# Substitutions in a minibinder against a bacterial type II restriction endonuclease

Target sequence: MVEIKTSKEIHPKIYAYTTPTVTSNEGWIKIGYTERDVTQRIKEQTHTAHIDTDVLWTGDAAYTEEPDKGKTFKDHDFHHFLSFHDVERRPKTEWFYFNGTPEKSKNLFDKFVQHDLSGYQPGQGQDYTFW

Starting binder sequence: QEDEENEKIVEEIREAMKNMSLEEKVELLKAEVKKAAEAGNEGLMELLKELIVEVIKGAKNDEELMQLFDINSAALNVIDKLRRRREQQ

All structures and binding outcomes here come from computed models of the complex, and none has been measured.

## 1. V33G

The V33G variant is predicted to bind the target about as well as the parent sequence, at this point the starting design. The substitution removes a side chain from helix 2 of the binder. Neither version settles into a reliable position on the target, so the comparison says little about valine's role. V33 stays.

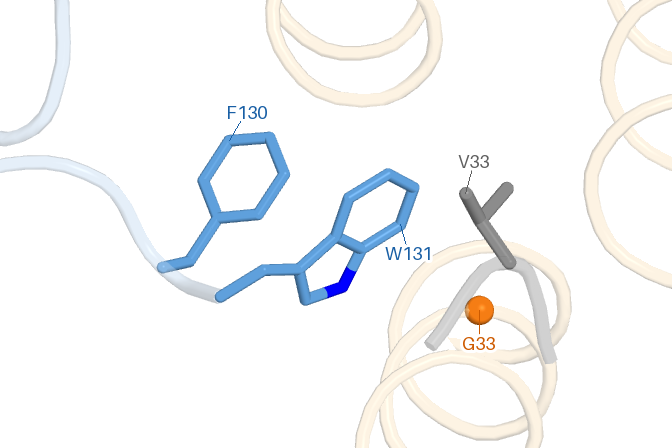
V33G near target F130 and W131, with the old side chain in gray, the new one in orange and target residues in blue. Throughout, dashed lines are the polar contacts of just the one model drawn; only those that persist from model to model count as bonds in the text.

## 2. A75L

Carrying A75L, the binder matches the parent sequence in predicted binding. The parent has no dependable placement, and the larger leucine in helix 4 only grazes target W131. Such a marginal hydrophobic contact seems too little to anchor the binder, and A75 is retained.

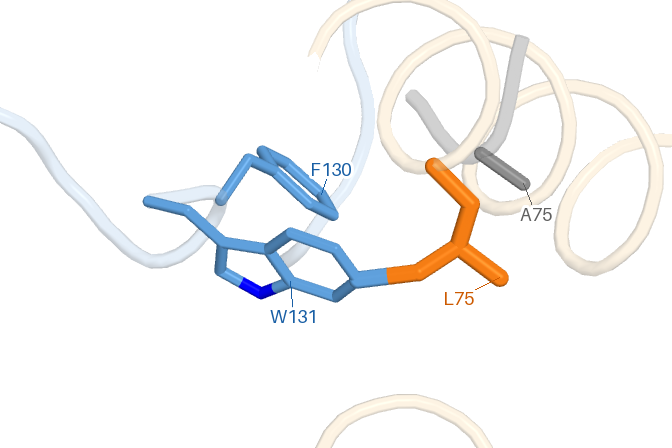
A75L with target F130 and W131.

## 3. Q67L

The Q67L variant's modelled grip on the target is about the same as before. A polar side chain in helix 4 becomes hydrophobic, but the binding mode remains unresolved, and no contact can be assigned to either residue. The substitution is not kept.

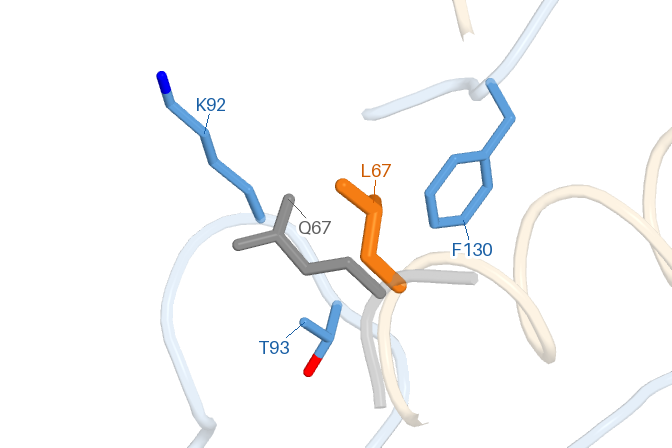
Q67L with target K92, T93 and F130.

## 4. D62L

As a variant of the parent sequence, D62L is a weaker predicted binder. It replaces an acidic residue in helix 4 with a hydrophobic one. Neither sequence docks convincingly, so contacts cannot explain the decline. D62 stays.

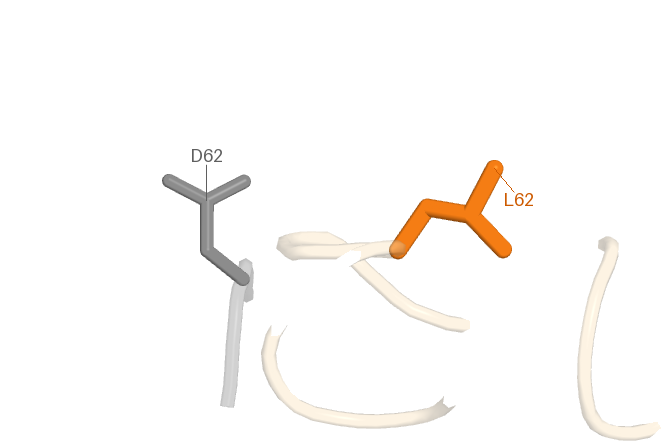
D62L with the old binder laid onto the new pose and no target residue close enough to draw.

## 5. A74R

In summary, A74R is a large predicted improvement. The previously unplaced binder now has a defined position, with R74 in helix 4 forming salt bridges to target D75 and E94 and packing against target W131. Arginine plausibly suits this site because its positive tip reaches the acids while its long side chain lies against the aromatic ring, and alanine can do neither. This variant becomes the parent sequence.

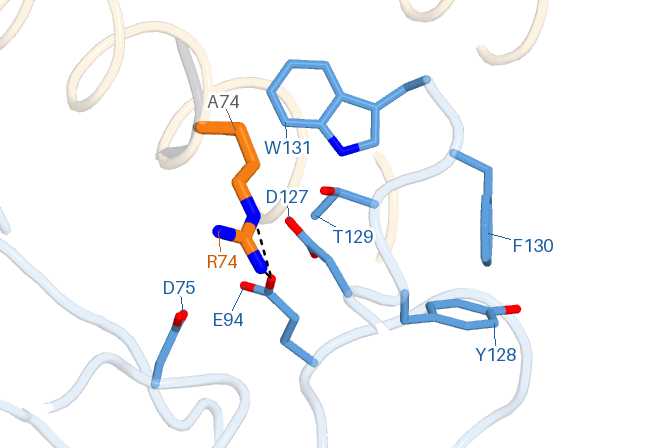
A74R with target residues including D75, E94 and W131.

## 6. R74P

Against the target, the R74P variant is predicted to be a far worse binder than the parent sequence. Arginine's links to target D75, E94 and W131 disappear, along with any reliable placement. Proline may also distort helix 4, but alanine leaves the binder unplaced too, so losing the arginine could be explanation enough. R74 is retained.

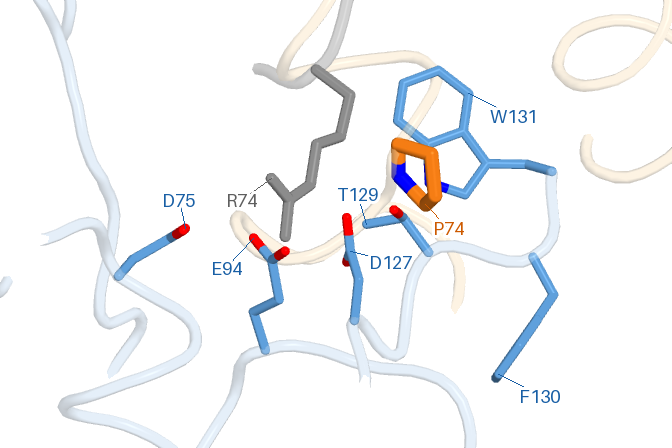
R74P laid onto the earlier design's pose, with target residues including D75, E94 and W131.

## 7. N61Y

With N61Y, the binder falls far short of the parent sequence in predicted binding. N61, in the loop before helix 4, packs against target V22 and T23 and hydrogen bonds to target T23 and S24, including their backbone. With tyrosine, the complex is no longer well defined. Its bulky ring probably cannot reproduce the short polar contacts of an amide. N61 stays.

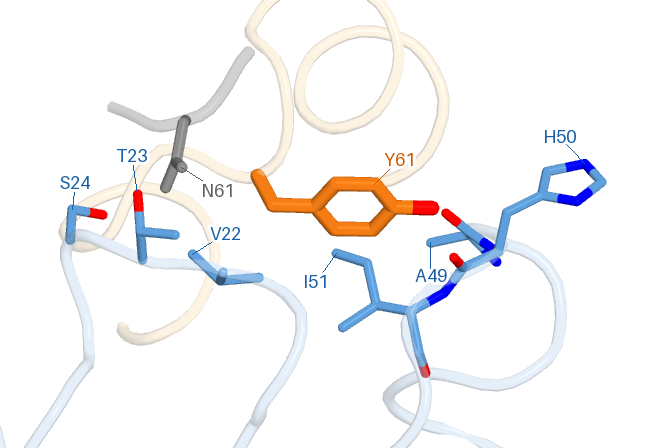
N61Y laid onto the earlier design's pose, with target residues including V22, T23 and S24.

## 8. K81E

The K81E variant's predicted hold on the target is tighter than before. K81 in helix 4 has no persistent partner, whereas E81 forms a salt bridge with target K74. Reversing the charge next to a target lysine is the likely benefit.

Other contacts adjust as well. Binder D62 and F69 gain packing on target V22 and A49, respectively, and binder N72 gains a hydrogen bond to the backbone of target E44. Binder K57 leaves target A49, and binder N61 loses its packing on target V22 and a hydrogen bond to target T23. The parent sequence now carries A74R and K81E.

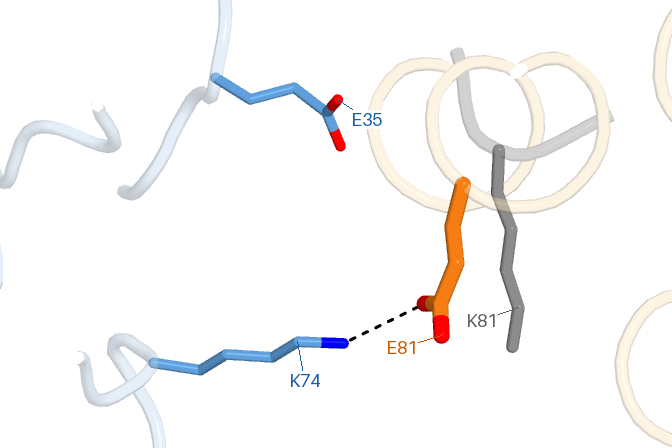
K81E with target E35 and K74.

## 9. N72R

Relative to the parent sequence, N72R is expected to bind more weakly. In helix 4, both asparagine and arginine hydrogen bond to the backbone of target E44 and pack against target Q45, so the added charge brings no new salt bridge. Further along, binder D80 loses its packing on target E35. The longer side chain may nudge the helix, though the local contacts do not explain the decline. N72 is retained.

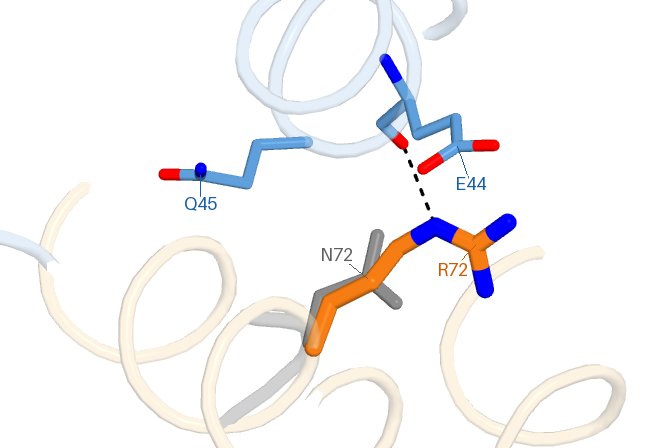
N72R with target E44 and Q45.

## 10. K30F

The computed verdict on K30F is a large setback. Binder K30, in helix 2, hydrogen bonds to the backbone of target K92 and packs against target W131. Phenylalanine cannot donate that bond and finds no lasting contact, even with the tryptophan.

Helix 4 is affected too. Binder R74 gains packing on target E94 but loses its salt bridges to target D75 and E94, and binder D70 loses a hydrogen bond to target W95. A flexible donor at position 30 may therefore help seat the neighboring helix. K30 stays.

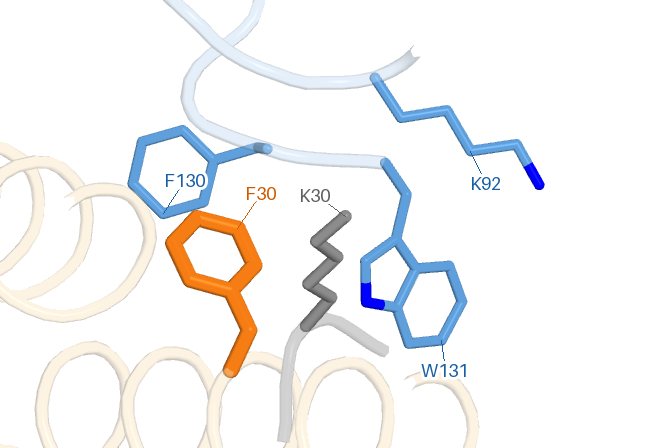
Binder K30F with target K92, F130 and W131.

## 11. L76P

The L76P variant is modelled as a far worse binder of the target than the parent sequence. L76 packs against R41 and E44 on a target helix, while the proline variant has no trustworthy binding mode. Proline shortens the side chain and removes a backbone hydrogen bond donor in the middle of helix 4, so lost packing and a distorted helix could both contribute. L76 is kept.

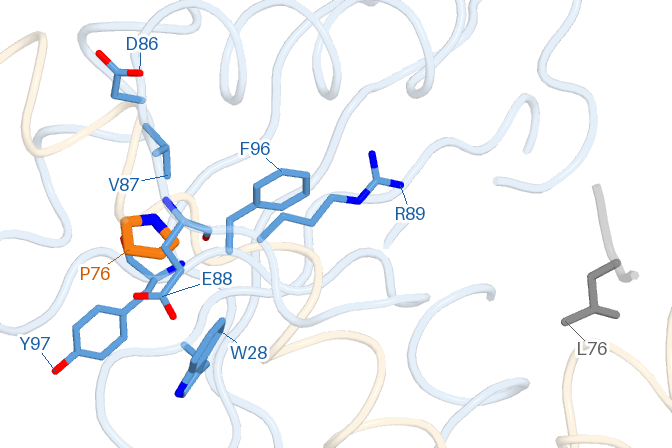
L76P laid onto the earlier design's pose, with target residues including W28, R89, F96 and Y97.

## 12. K30R

Bearing K30R, the binder outperforms the parent sequence in predicted binding. Arginine preserves lysine's hydrogen bond to the backbone of target K92 and its packing on target W131, and it also packs against K92. Its broad, flat tip probably adds contact surface while keeping the donor that phenylalanine lacks.

Elsewhere, binder V53 gains packing on target H47, and binder M66 on target T19 and I51. Binder I56 and K57 lose contact with target A49 and T48, respectively, and binder E63 loses a salt bridge to target R90. The benefit may partly reflect this reseating. K30R joins A74R and K81E in the parent sequence.

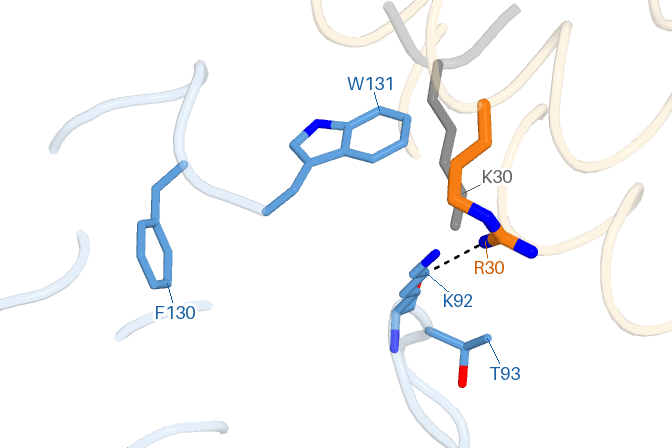
Binder K30R with target K92, T93, F130 and W131.

## 13. L47G

The L47G variant's grip on the target is predicted to be essentially unchanged. Neither residue at this helix 3 position makes sustained contact with the target, which probably explains the tolerance. Binder I71 and R74 gain packing on target W131 and T93, respectively, without a clear benefit. Glycine could still destabilize the helix, which this comparison does not establish. L47 stays.

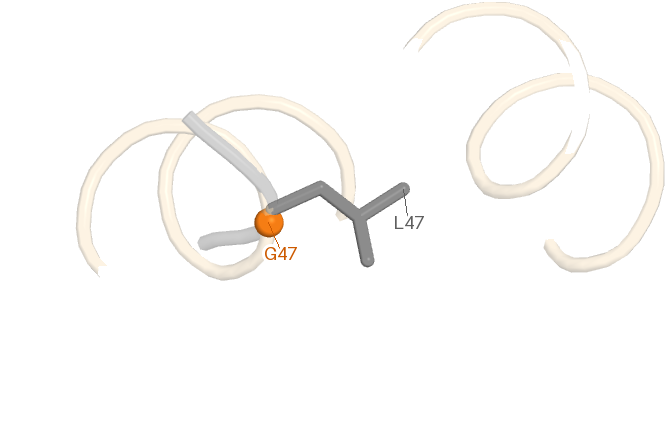
L47G, with no target residue close enough to draw.

## 14. D80E

As a variant of the parent sequence, D80E is a much weaker binder in the prediction. Both acids at this helix 4 position form salt bridges with target R36 and R41, pack against R36 and sit near the like charge of target E35. The local contacts therefore do not account for the drop.

Farther away, binder V53 loses target H47 and binder M66 loses target T19 and I51, while binder K57, L65 and D70 gain packing on target T48, A49 and E94, respectively. Glutamate's extra methylene may keep the salt bridges only by displacing the binder. D80 is retained.

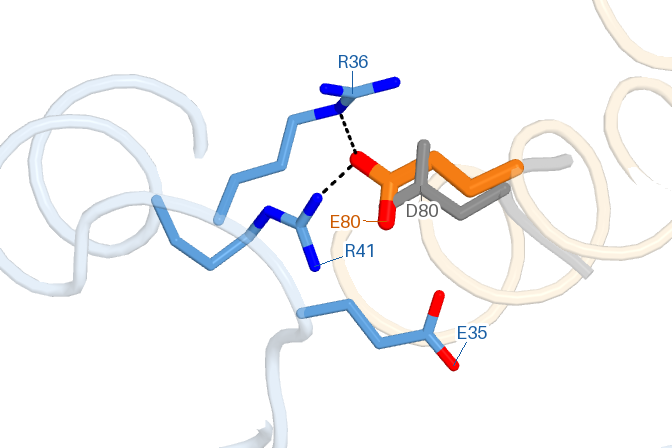
D80E with target E35, R36 and R41.

## 15. S73K

In brief, S73K is a major predicted setback. S73 in helix 4 hydrogen bonds to the target's K30 and packs against target Q45. With lysine here, the binder has no reliable placement. A long, positive side chain probably crowds the site and repels the target lysine, where a small hydroxyl can accept a hydrogen bond. S73 stays.

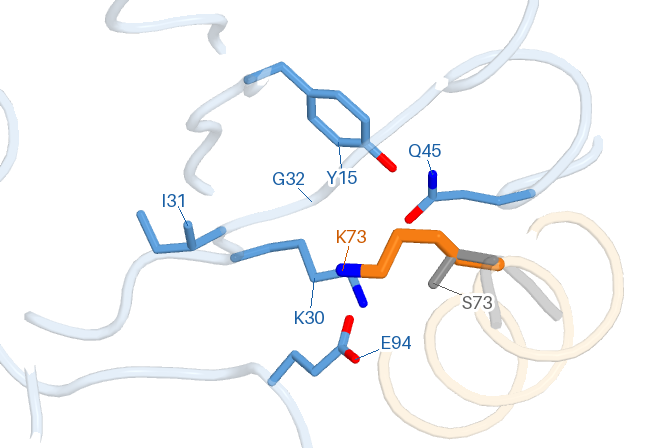
S73K laid onto the earlier design's pose, with target residues including Y15, K30, Q45 and E94.

## 16. R74Y

For this target, the R74Y variant is expected to be a far poorer binder than the parent sequence. Although close to the positive target R89, binder R74 forms a salt bridge with target E94, hydrogen bonds to the backbone of target K92 and packs against E94 and W131. Tyrosine packs against target F130 and W131 but makes none of those polar links.

Binder M66 also loses its backbone hydrogen bond to target W95, and binder E81 moves away from target Y128 and E35. Together with alanine and proline, tyrosine suggests that this site needs arginine's charge and donors as well as its bulk. R74 is kept.

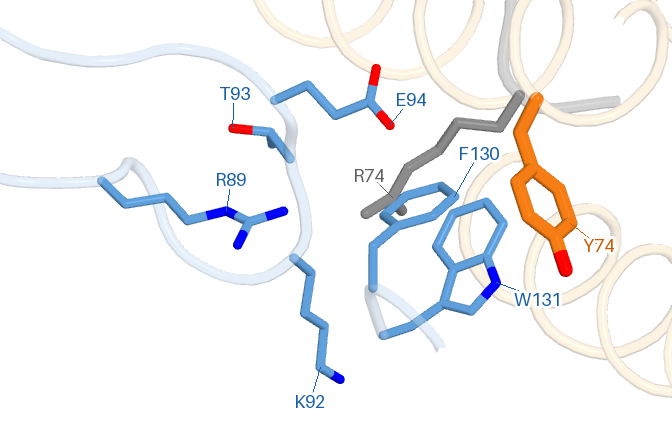
R74Y with target residues including K92, E94, F130 and W131.

## 17. D70Q

Carrying D70Q, the binder greatly underperforms the parent sequence in modelled binding. D70 in helix 4 forms a salt bridge with the target's K30, hydrogen bonds to the backbone of target E94 and packs against target T93. Glutamine only packs against T93 and E94. Relieving the like-charge approach to E94 apparently cannot repay the lost polar links.

The binder also shifts. Its D62 and E63 engage target S24 and R90, respectively, while its R30, V53 and M66 lose packing on target K92, H47 and T19. D70 stays.

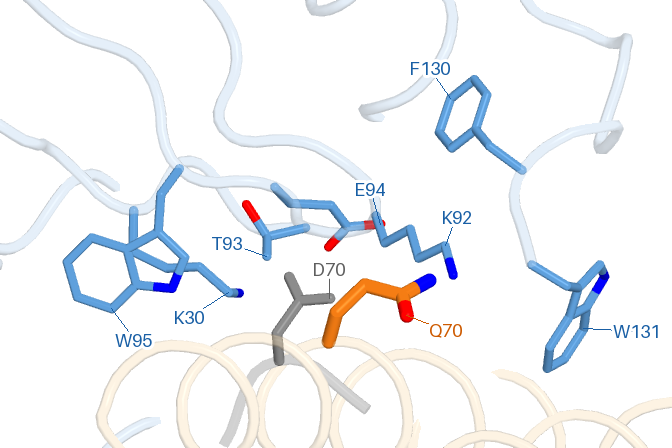
D70Q with target residues including K30, T93, E94 and W95.

## 18. A37V

The A37V variant's computed hold on the target is much looser than before. A37 in helix 2 just brushes target T129, and valine makes no consistent contact, a change too small to explain the result. Binder R30 loses its hydrogen bond and packing with target K92, and binder V53 loses target H47. New packing by binder K57, L65 and I71 on target T48, A49 and W131 does not compensate. The branched side chain may disturb how helix 2 sits. A37 is retained.

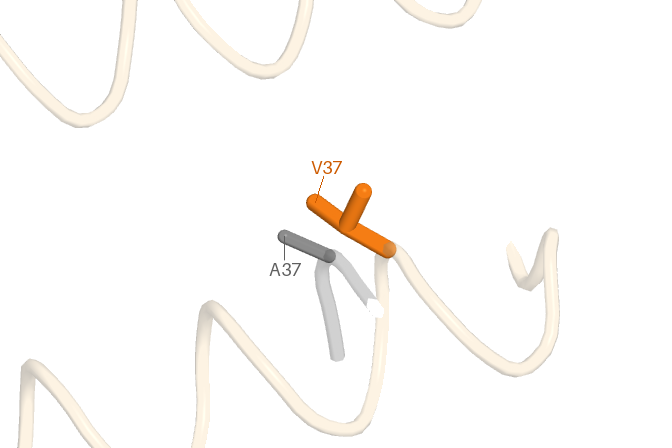
A37V with the old binder laid onto the new pose and no target residue close enough to draw.

## The resulting design and what the predictions favor

The best design overall carries K30R, A74R and K81E. It is predicted to bind far better than the starting design, with a confidently modelled interface.

Final binder sequence: QEDEENEKIVEEIREAMKNMSLEEKVELLRAEVKKAAEAGNEGLMELLKELIVEVIKGAKNDEELMQLFDINSRALNVIDELRRRREQQ

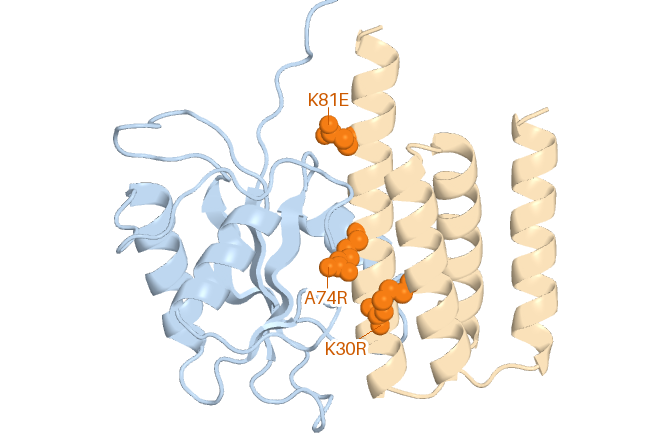
The whole final complex, with the target in pale blue, the binder in pale orange and the side chains that differ from the start as orange spheres.

The predictions favor an interface carried by binder helix 4, with matched charges along its length. Position 74 wants arginine, reaching target E94, the K92 backbone and W131. Positions 70 and 80 favor aspartate, facing target K30 and the target R36/R41 pair, respectively, and position 81 favors glutamate opposite target K74. Between them, compact polar residues suit positions 72 and 73, and leucine at 76 packs against the target helix. From helix 2, arginine at 30 is preferred for contacting target K92 and W131.

Binder L65, M66 and F69 add hydrophobic packing around target I51, although no variant tests them. V33, substituted only before the binder had a defined position, packs against target W131 in the final model.

The predictions argue against proline in helix 4, aromatic replacements at 30, 61 and 74, long basic side chains at 72 and 73, and glutamine in place of the acid at 70. They also favor keeping alanine at 37 and aspartate at 80, where a slightly larger side chain sharply lowers predicted binding.